# Fitting a minibinder to the toxin YhaV

A binder for this site on YhaV, a toxin from Alteromonadales, faced a surface of mixed chemistry. Leucines and aromatic rings lay among carboxylates and amides, so covering the oily groups risked stripping water from their polar neighbours. The starting design was a 64-residue minibinder that met the site mainly with its third helix.

Target sequence: MEGWSPEEQGARINGWHFYWYHLFQNYYLELLEEVESLLEKDPENFHHHSLYKLLDCITKSIQDRIATNPQHKDFILGNTLGRHNRHWKRVKQGLPNRYRMFFQFNKVPEANVVIAWINDKNTLRKAGSRSDVYEVFKKMLKRGDVPNSMDELLKATKIA

Starting binder: MRRNRSFLESFASMSKDELIEALDEVIEEFEEVKKSGMDEEAKEHIINYLRFIIDFLKIIIQQA

Computed backbone of the complex, before any changes:
């Protein structure tokens, strides 16, 4: 890991500055802790576990797909979150069935991506259900649990 | 191999300098695993997992 510097390279992946909103950050950290426990118990076989596979899918979606092109048509939601929320993007392909990971990005003044939230086993995609991932996320936006604009979302990741 | 990863339990209380030290420790473990004689398939996945931690810490340090 030669030449790494937080000030110069930070969290840049393929030219994009990545940030975690605290809901996603806490989710990812819990998943890391769970996989760490699996690795400790069985270093030879932990990679067969669904939690490791989920972690791998999430990470590769960020590093290989979003970082390559956050404007890719596969991330477009249209009116799924309502007509006023078309600026939200989500990852579907590449994640396990019924999981959705939500993000926003901008290119001005800098190329930034914020990963905001991913659902869990209690909020899987199920059309018509009150626990459906899209229904839950719409409520979170309405309640202010997640900042809706990219500017507010970025500010929330940078406030200590 | 992993017993120095206390940041996973208390990252919210770590200073930026402490996070950078944790990152250096994970990088050192990454290099040690690469040199080890463990099974190659398991090694590949452990290295992959350690990379996840490294990349996660880089972002946390940026935000700190």
């Amino acid at each position: 890991m030669e030449g790494w510097s937080p000030e110069e390279q930070g969290a840049r992946i393929n030219g994009w500055h990545f940030y975690w909103y605290h809901l996603f950050q806490n989710y990812y950290l819990e998943l890391l802790e769970e996989v760490e426990s699996l690795l400790e118990k069985d270093p030879e076989n932990f990679h067969h576990h669904s939690l490791y596979k989920l972690l791998d899918c999430i990470t590769k979606s960020i590093q290989d797909r979003i970082a390559t092109n956050p404007q890719h048509k596969d991330f477009i939601l249209g009116n799924t979150l309502g007509r006023h929320n078309r600026h939200w993007k989500r990852v579907k392909q590449g994640l396990p069935n019924r999981y959705r990971m939500f993000f926003q990005f901008n290119k001005v003044p800098e190329a930034n991506v914020v990963i905001a939230w991913i659902n869990d086993k209690n909020t899987l995609r199920k059309a018509g259900s009150r626990s459906d991932v899209y229904e839950v996320f719409k409520k979170m936006l309405k309640r202010g649990d997640v900042p809706n604009s990219m500017d507010e979302l970025l500010k929330a990741t940078k406030i200590a | 191999m992993r017993r120095n990863r206390s940041f996973l339990e208390s990252f919210a209380s770590m200073s930026k300098d402490e996070l950078i030290e944790a990152l250096d420790e994970v990088i050192e473990e990454f290099e040690e695993v690469k040199k080890s004689g463990m099974d190659e398939e398991a090694k590949e996945h452990i290295i992959n997992y350690l990379r996840f931690i490294i990349d996660f810490l880089k972002i946390i340090i940026q935000q700190a």

All structures and binding changes described here were predicted by computation, and none was observed experimentally. Each mutant was made from, and compared with, the template, meaning the best design up to that point. Swaps always refer to the binder.

## 1. R2N/H45E

R2N/H45E scored far below the template, and the mutant could not be placed reliably. Binder Arg2, in a loop, had no lasting contact to lose. His45, in helix 3, had rested against target Phe46 and His47 and hydrogen-bonded to target Tyr52. A carboxylate probably suited this aromatic patch poorly, though the swaps were not separated.

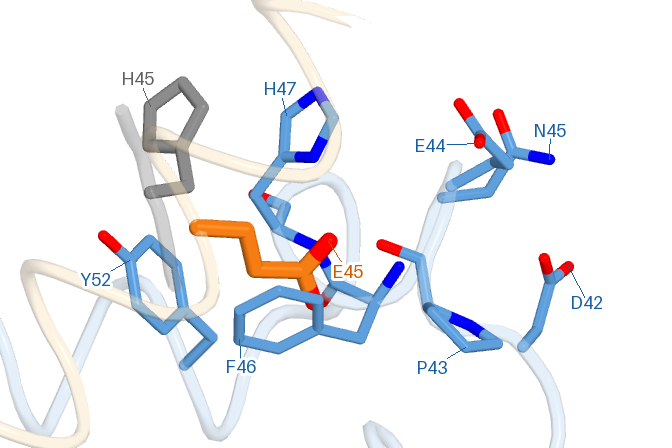
H45E laid onto the template's pose near target Phe46, His47 and Tyr52, with the old side chain gray, the new one orange and target residues blue. The close-ups each come from a single predicted structure, whose polar contacts are dashed; the text counts only contacts that most of the models share.

## 2. R2H/D39H

With R2H/D39H, predicted binding was essentially unchanged. Neither loop position had engaged the target steadily, and the new histidines only grazed it, His2 at target Glu36 and Glu40, His39 at target Glu44. Elsewhere, binder Glu41 gained a hydrogen bond to target His47, while binder Tyr49 lost one to target Glu36. The template stayed.

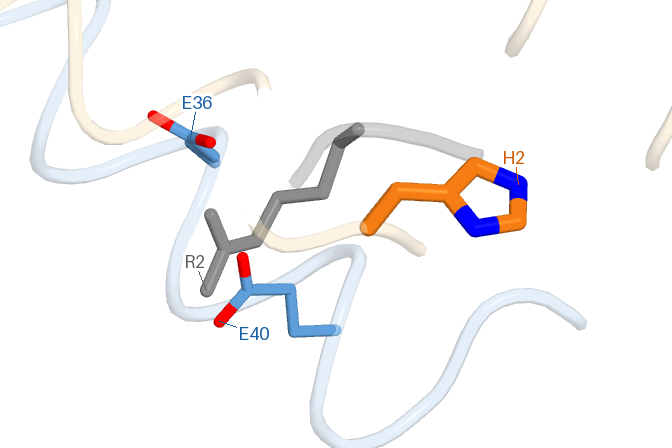
R2H beside target Glu36 and Glu40.

## 3. F56K/Q62L

F56K/Q62L came out far behind in the prediction, with no trustworthy pose. Binder Phe56 had nestled among target Trp20, Gln25, Tyr28, Leu29 and Leu32, largely nonpolar surroundings for a lysine's charge. Binder Gln62 had hydrogen-bonded to the backbone of target Ala11 and Phe18, which a leucine side chain cannot do. Either change could have been costly.

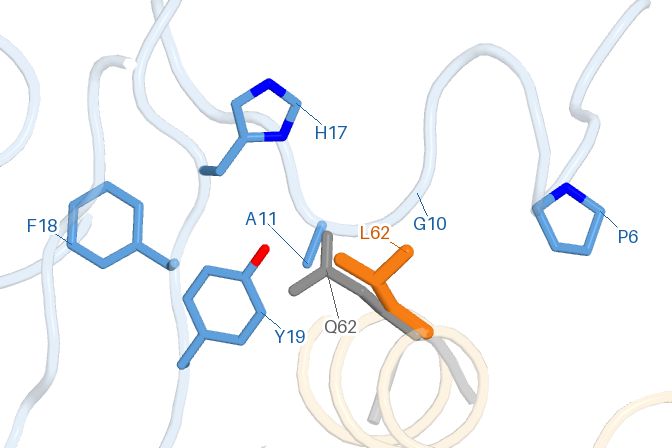
Q62L laid onto the template's pose near target Ala11, Phe18 and Tyr19.

## 4. R2H/I46V

R2H/I46V scored about level with the template and was not kept. Binder position 2 remained disengaged. In helix 3, Ile46 had touched target Leu39 and Phe46, whereas the shorter valine reached only the phenylalanine. This hydrophobic contact apparently tolerated a little trimming.

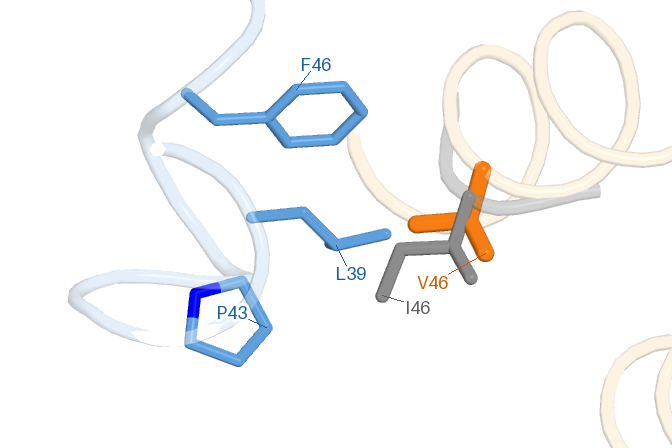
I46V near target Leu39, Pro43 and Phe46.

## 5. D39Y/I59V

The modelled interaction became much weaker with D39Y/I59V, and the binder's placement was uncertain. Binder Asp39 had made no steady contact, but Ile59 in helix 3 had fitted against target Ala11, Phe18, Tyr19 and Trp20. Losing one carbon may have left that space underfilled, although an effect of the bulky loop tyrosine could not be excluded.

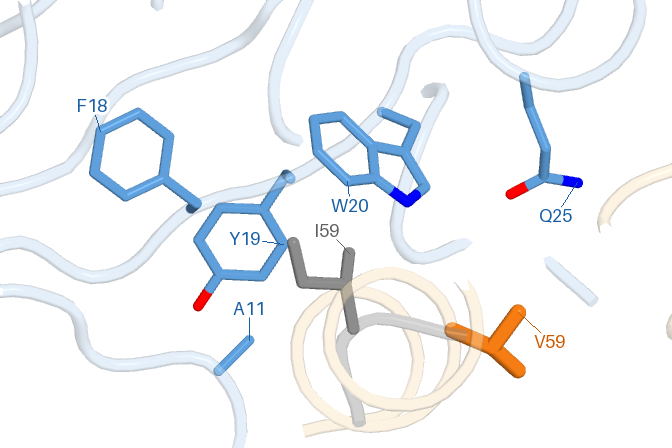
I59V laid onto the template's pose among target Ala11, Phe18, Tyr19 and Trp20.

## 6. R51I/I59T

Predicted binding was much weaker for R51I/I59T. Binder Ile51 preserved the arginine's contact with target Met1 and added target Trp4. Thr59, smaller and more polar than isoleucine, retained only target Trp20, and binder Asn48 lost its hydrogen bonds to target Tyr52 and Asp56. Taken with I59V, this suggested that position 59 needed isoleucine's nonpolar bulk, though neither swap was tested alone.

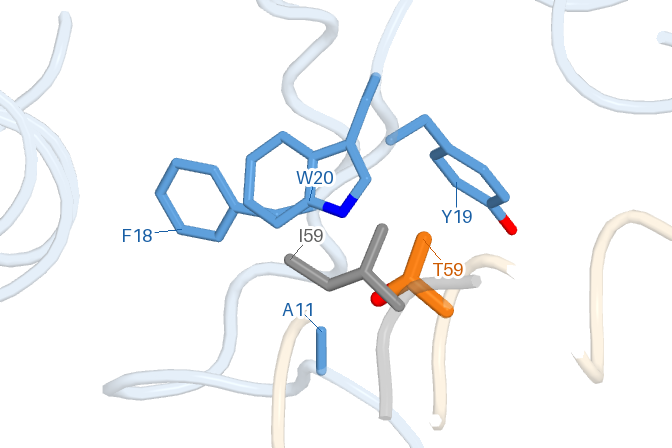
I59T beside target Ala11, Phe18, Tyr19 and Trp20.

## 7. R2V/R51Q

R2V/R51Q made no appreciable difference to the prediction. Binder Val2 was as detached as the arginine before it, and Gln51 gave up the contact that Arg51 had made with target Met1. Neither arginine seemed essential, and the template was retained.

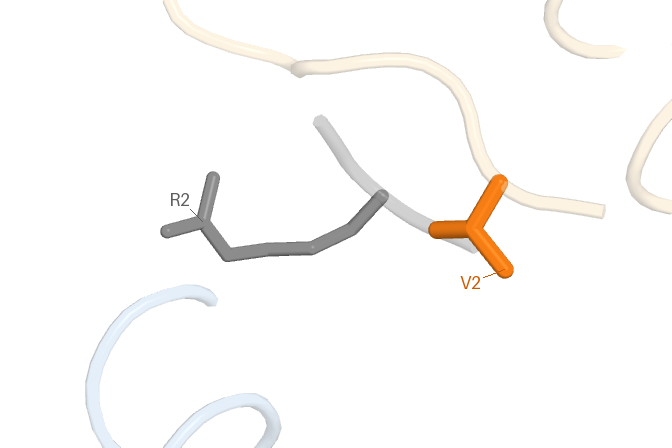
R2V, with the old binder laid onto the new pose and no target residue close enough to draw.

## 8. R2G/F56N

The R2G/F56N mutant scored far below the template and yielded no dependable complex. Binder position 2 had accepted other replacements, so suspicion fell on position 56. A small polar amide could hardly replace the ring that had lain against target Trp20, Tyr28, Leu29 and Leu32.

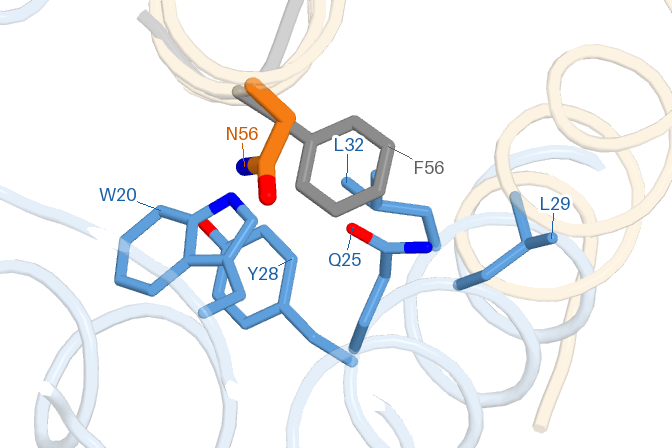
F56N laid onto the template's pose among target Trp20, Gln25, Tyr28, Leu29 and Leu32.

## 9. F52D/F56Y

F52D/F56Y fell far behind in the prediction, leaving the pose unresolved. Binder Phe52 had covered target Leu55, Asp56 and Thr59, so aspartate would remove a ring and bring like charges together. Binder Tyr56 kept a ring but would add a hydroxyl to mostly oily surroundings. The pair could not show whether tyrosine alone was tolerable there.

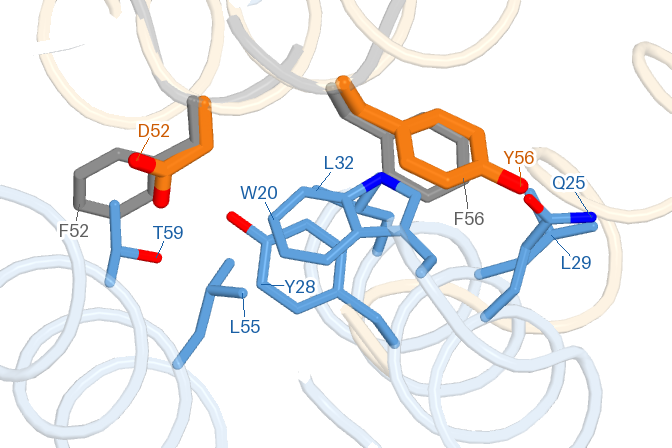
F56Y and F52D laid onto the template's pose near target Trp20, Tyr28, Leu32, Leu55 and Thr59.

## 10. L8A/I61D

L8A/I61D greatly weakened the modelled interaction, and no convincing arrangement emerged. Binder Leu8, in helix 1, had leaned on target Leu29 and Glu33, while Ile61, in helix 3, had touched target Pro6. Both swaps removed nonpolar surface, which may have loosened the interface or the binder's own fold.

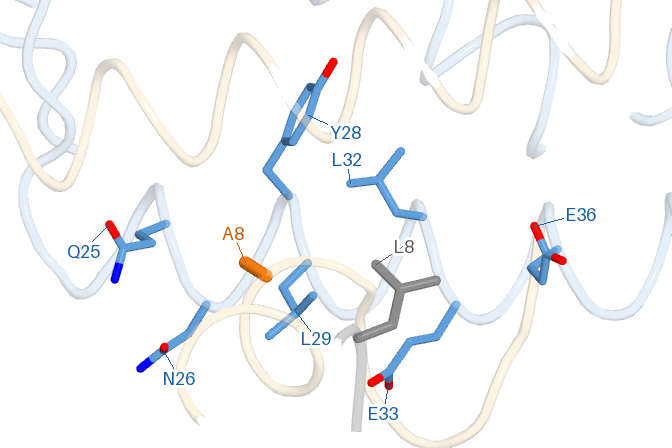
L8A laid onto the template's pose near target Leu29 and Glu33.

## 11. R2K/F52Y

For R2K/F52Y, predicted binding stayed about where it was. Binder Lys2 found no steady partner. The new tyrosine kept the phenylalanine's contacts with target Leu55, Asp56 and Thr59 and added a hydrogen bond to that aspartate. Meanwhile, binder Asn48 lost its bonds to target Tyr52 and Asp56, perhaps cancelling the gain. The template was unchanged.

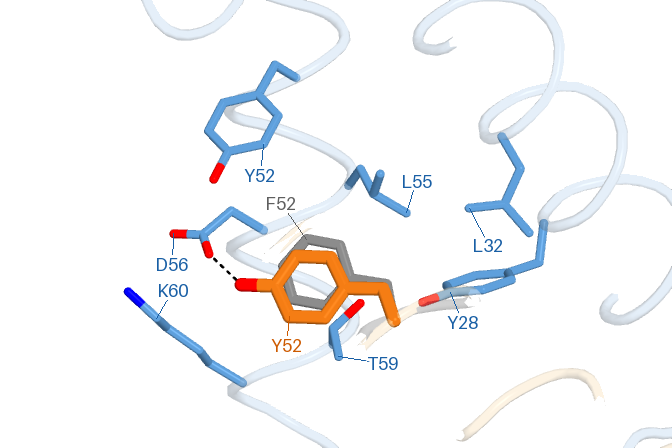
F52Y beside target Leu55, Asp56 and Thr59.

## 12. F52N/Q63R

F52N/Q63R scored below the template. Binder Asn52 hydrogen-bonded to target Tyr28 and Thr59 and still touched target Leu55, but offered less surface than the ring. At the end of helix 3, Arg63 preserved the glutamine's bonds to target Gln25 and the Trp20 backbone, while trading contact with target Tyr19 for Ala160. Binder Ile59 also slipped from target Phe18 and Tyr19. The new polar contacts probably did not repay the lost packing.

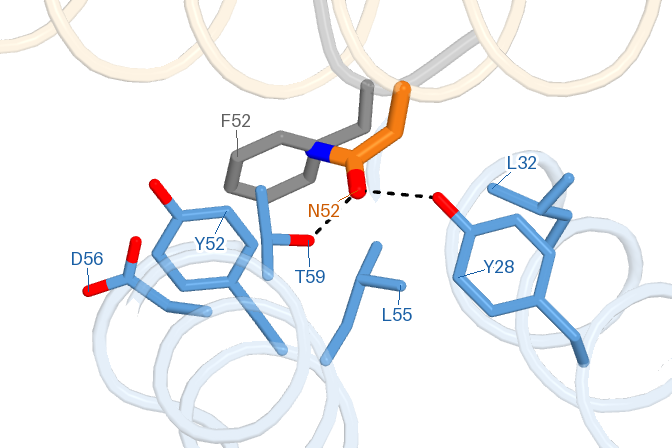
F52N near target Tyr28, Leu55 and Thr59.

## 13. R2K/N48I

The prediction put R2K/N48I behind the template. Binder Lys2 again made no lasting contact. In helix 3, Asn48 had hydrogen-bonded to target Tyr52 and Asp56, which isoleucine merely brushed. Mutant 11 had lost the same bonds without penalty, but its new tyrosine had supplied the aspartate with another partner. The likely cost here was leaving that carboxylate without a replacement.

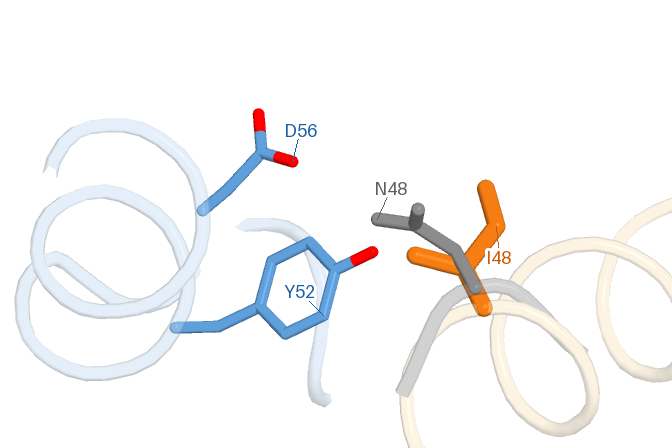
N48I beside target Tyr52 and Asp56.

## 14. I20K/F52Y

I20K/F52Y scored far above the template and replaced it. Binder Tyr52 again kept the ring contacts and hydrogen-bonded to target Asp56, as the Asn48 bonds disappeared. In helix 2, Lys20 abandoned the isoleucine's contact with target Pro6. Binder Ile27 now met that proline, and Phe30 met both it and target Trp4.

Because F52Y had brought no gain alongside R2K, the lysine at position 20 or the combination probably mattered. Lys20 itself had no steady target contact, so any benefit was presumably indirect, perhaps through the new fit against helix 2.

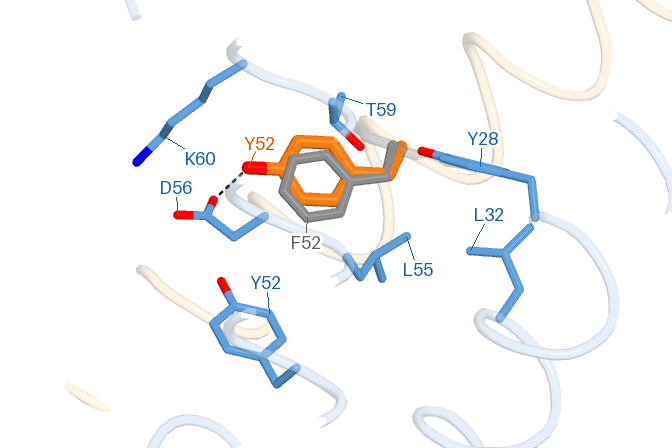
F52Y near target Leu55, Asp56 and Thr59 in the I20K/F52Y mutant.

## 15. Y52F/F56K

Predicted binding dropped steeply with Y52F/F56K, and the complex could not be modelled with confidence. Restoring binder Phe52 removed the hydroxyl that had bonded to target Asp56, but earlier designs had docked with that phenylalanine. The likelier cause was binder Lys56, which again put a charge where a ring had met target Trp20, Tyr28, Leu29 and Leu32.

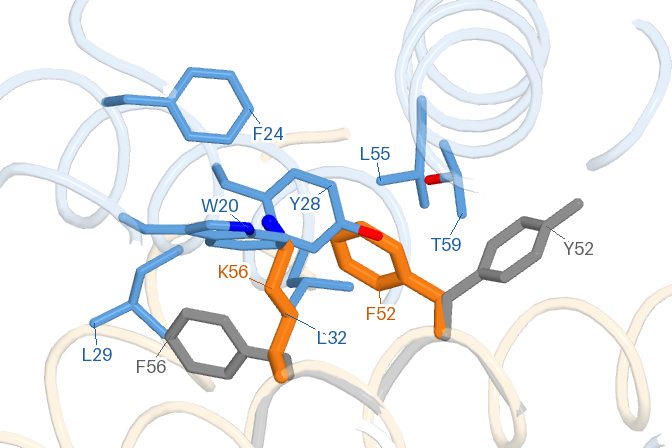
F56K and Y52F laid onto the template's pose near target Trp20, Tyr28, Leu29, Leu32 and Leu55.

## 16. N4R/H45W

N4R/H45W came out even with the template in the prediction and was not carried forward. Binder Arg4 formed a salt bridge with target Glu36 from a previously unengaged loop position. Trp45 kept the histidine's contacts with target Phe46, His47 and Tyr52 and hydrogen-bonded to His47. The patch evidently had room for a larger ring, but the contacts did not explain why these additions brought no gain.

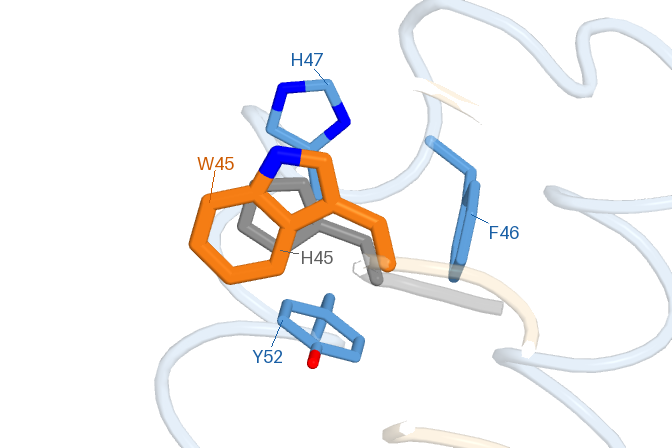
H45W against target Phe46, His47 and Tyr52.

## 17. L8I/D55F

The modelled interaction grew stronger with L8I/D55F, which became the template. Binder Ile8 touched target Leu32, Glu33 and Glu36, where leucine had touched Leu29 and Glu33. Binder Asp55 had hydrogen-bonded to target Trp4 and Gln63, whereas phenylalanine settled among target Gln9, Ile13, Trp20, Thr59, Ile62 and Gln63.

Filling this partly hydrophobic recess plausibly outweighed the lost bonds, although the swaps were not tested separately. Nearby, binder Ser6 gained a hydrogen bond to target Glu36 as Tyr49 lost one, and binder Glu9 approached the like charge of target Glu33.

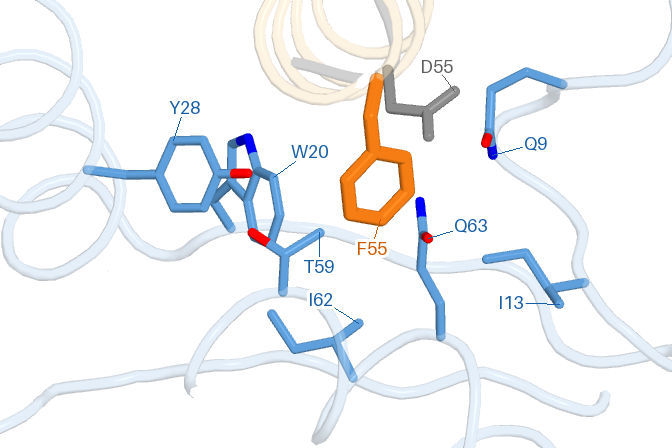
D55F among target Gln9, Ile13, Trp20, Thr59, Ile62 and Gln63.

## What the target asked of a binder

The best design carried L8I/I20K/F52Y/D55F. It scored far above the starting binder, with a confidently predicted interface.

Final binder: MRRNRSFIESFASMSKDELKEALDEVIEEFEEVKKSGMDEEAKEHIINYLRYIIFFLKIIIQQA

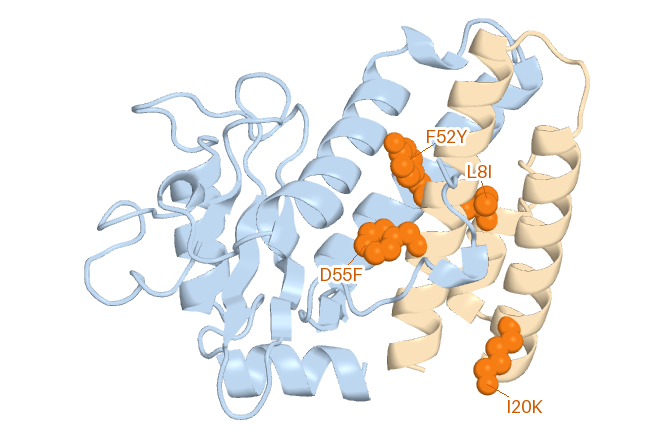
The final complex, with the target pale blue, the binder pale orange and side chains that differ from the start as orange spheres.

The predictions favored a large nonpolar face on binder helix 3, though paired swaps left individual roles inferred. Phe56 lay against target Trp20, Tyr28, Leu29 and Leu32, Ile59 against target Ala11, Tyr19 and Trp20, and Phe55 reached target Ile13 and Ile62. Position 52 suited an aromatic ring over target Leu55, with tyrosine also able to bond to target Asp56. Position 45 accepted histidine or tryptophan.

Binder Tyr49, Gln62 and Gln63 added hydrogen bonds to the target backbone. Outside helix 3, the favored design placed a branched hydrophobe at position 8, lysine at 20, and Ile27 and Phe30 against target Pro6.

The predictions disfavored mutants with charged or small polar residues at binder positions 52 and 56, a smaller residue at 59, a carboxylate at 45, nonpolar bulk stripped from 8 and 61 together, or no partner for target Asp56. Extra loop contacts earned little, and the better strategy appeared to be filling the hydrophobic recesses while keeping their polar edges hydrogen-bonded.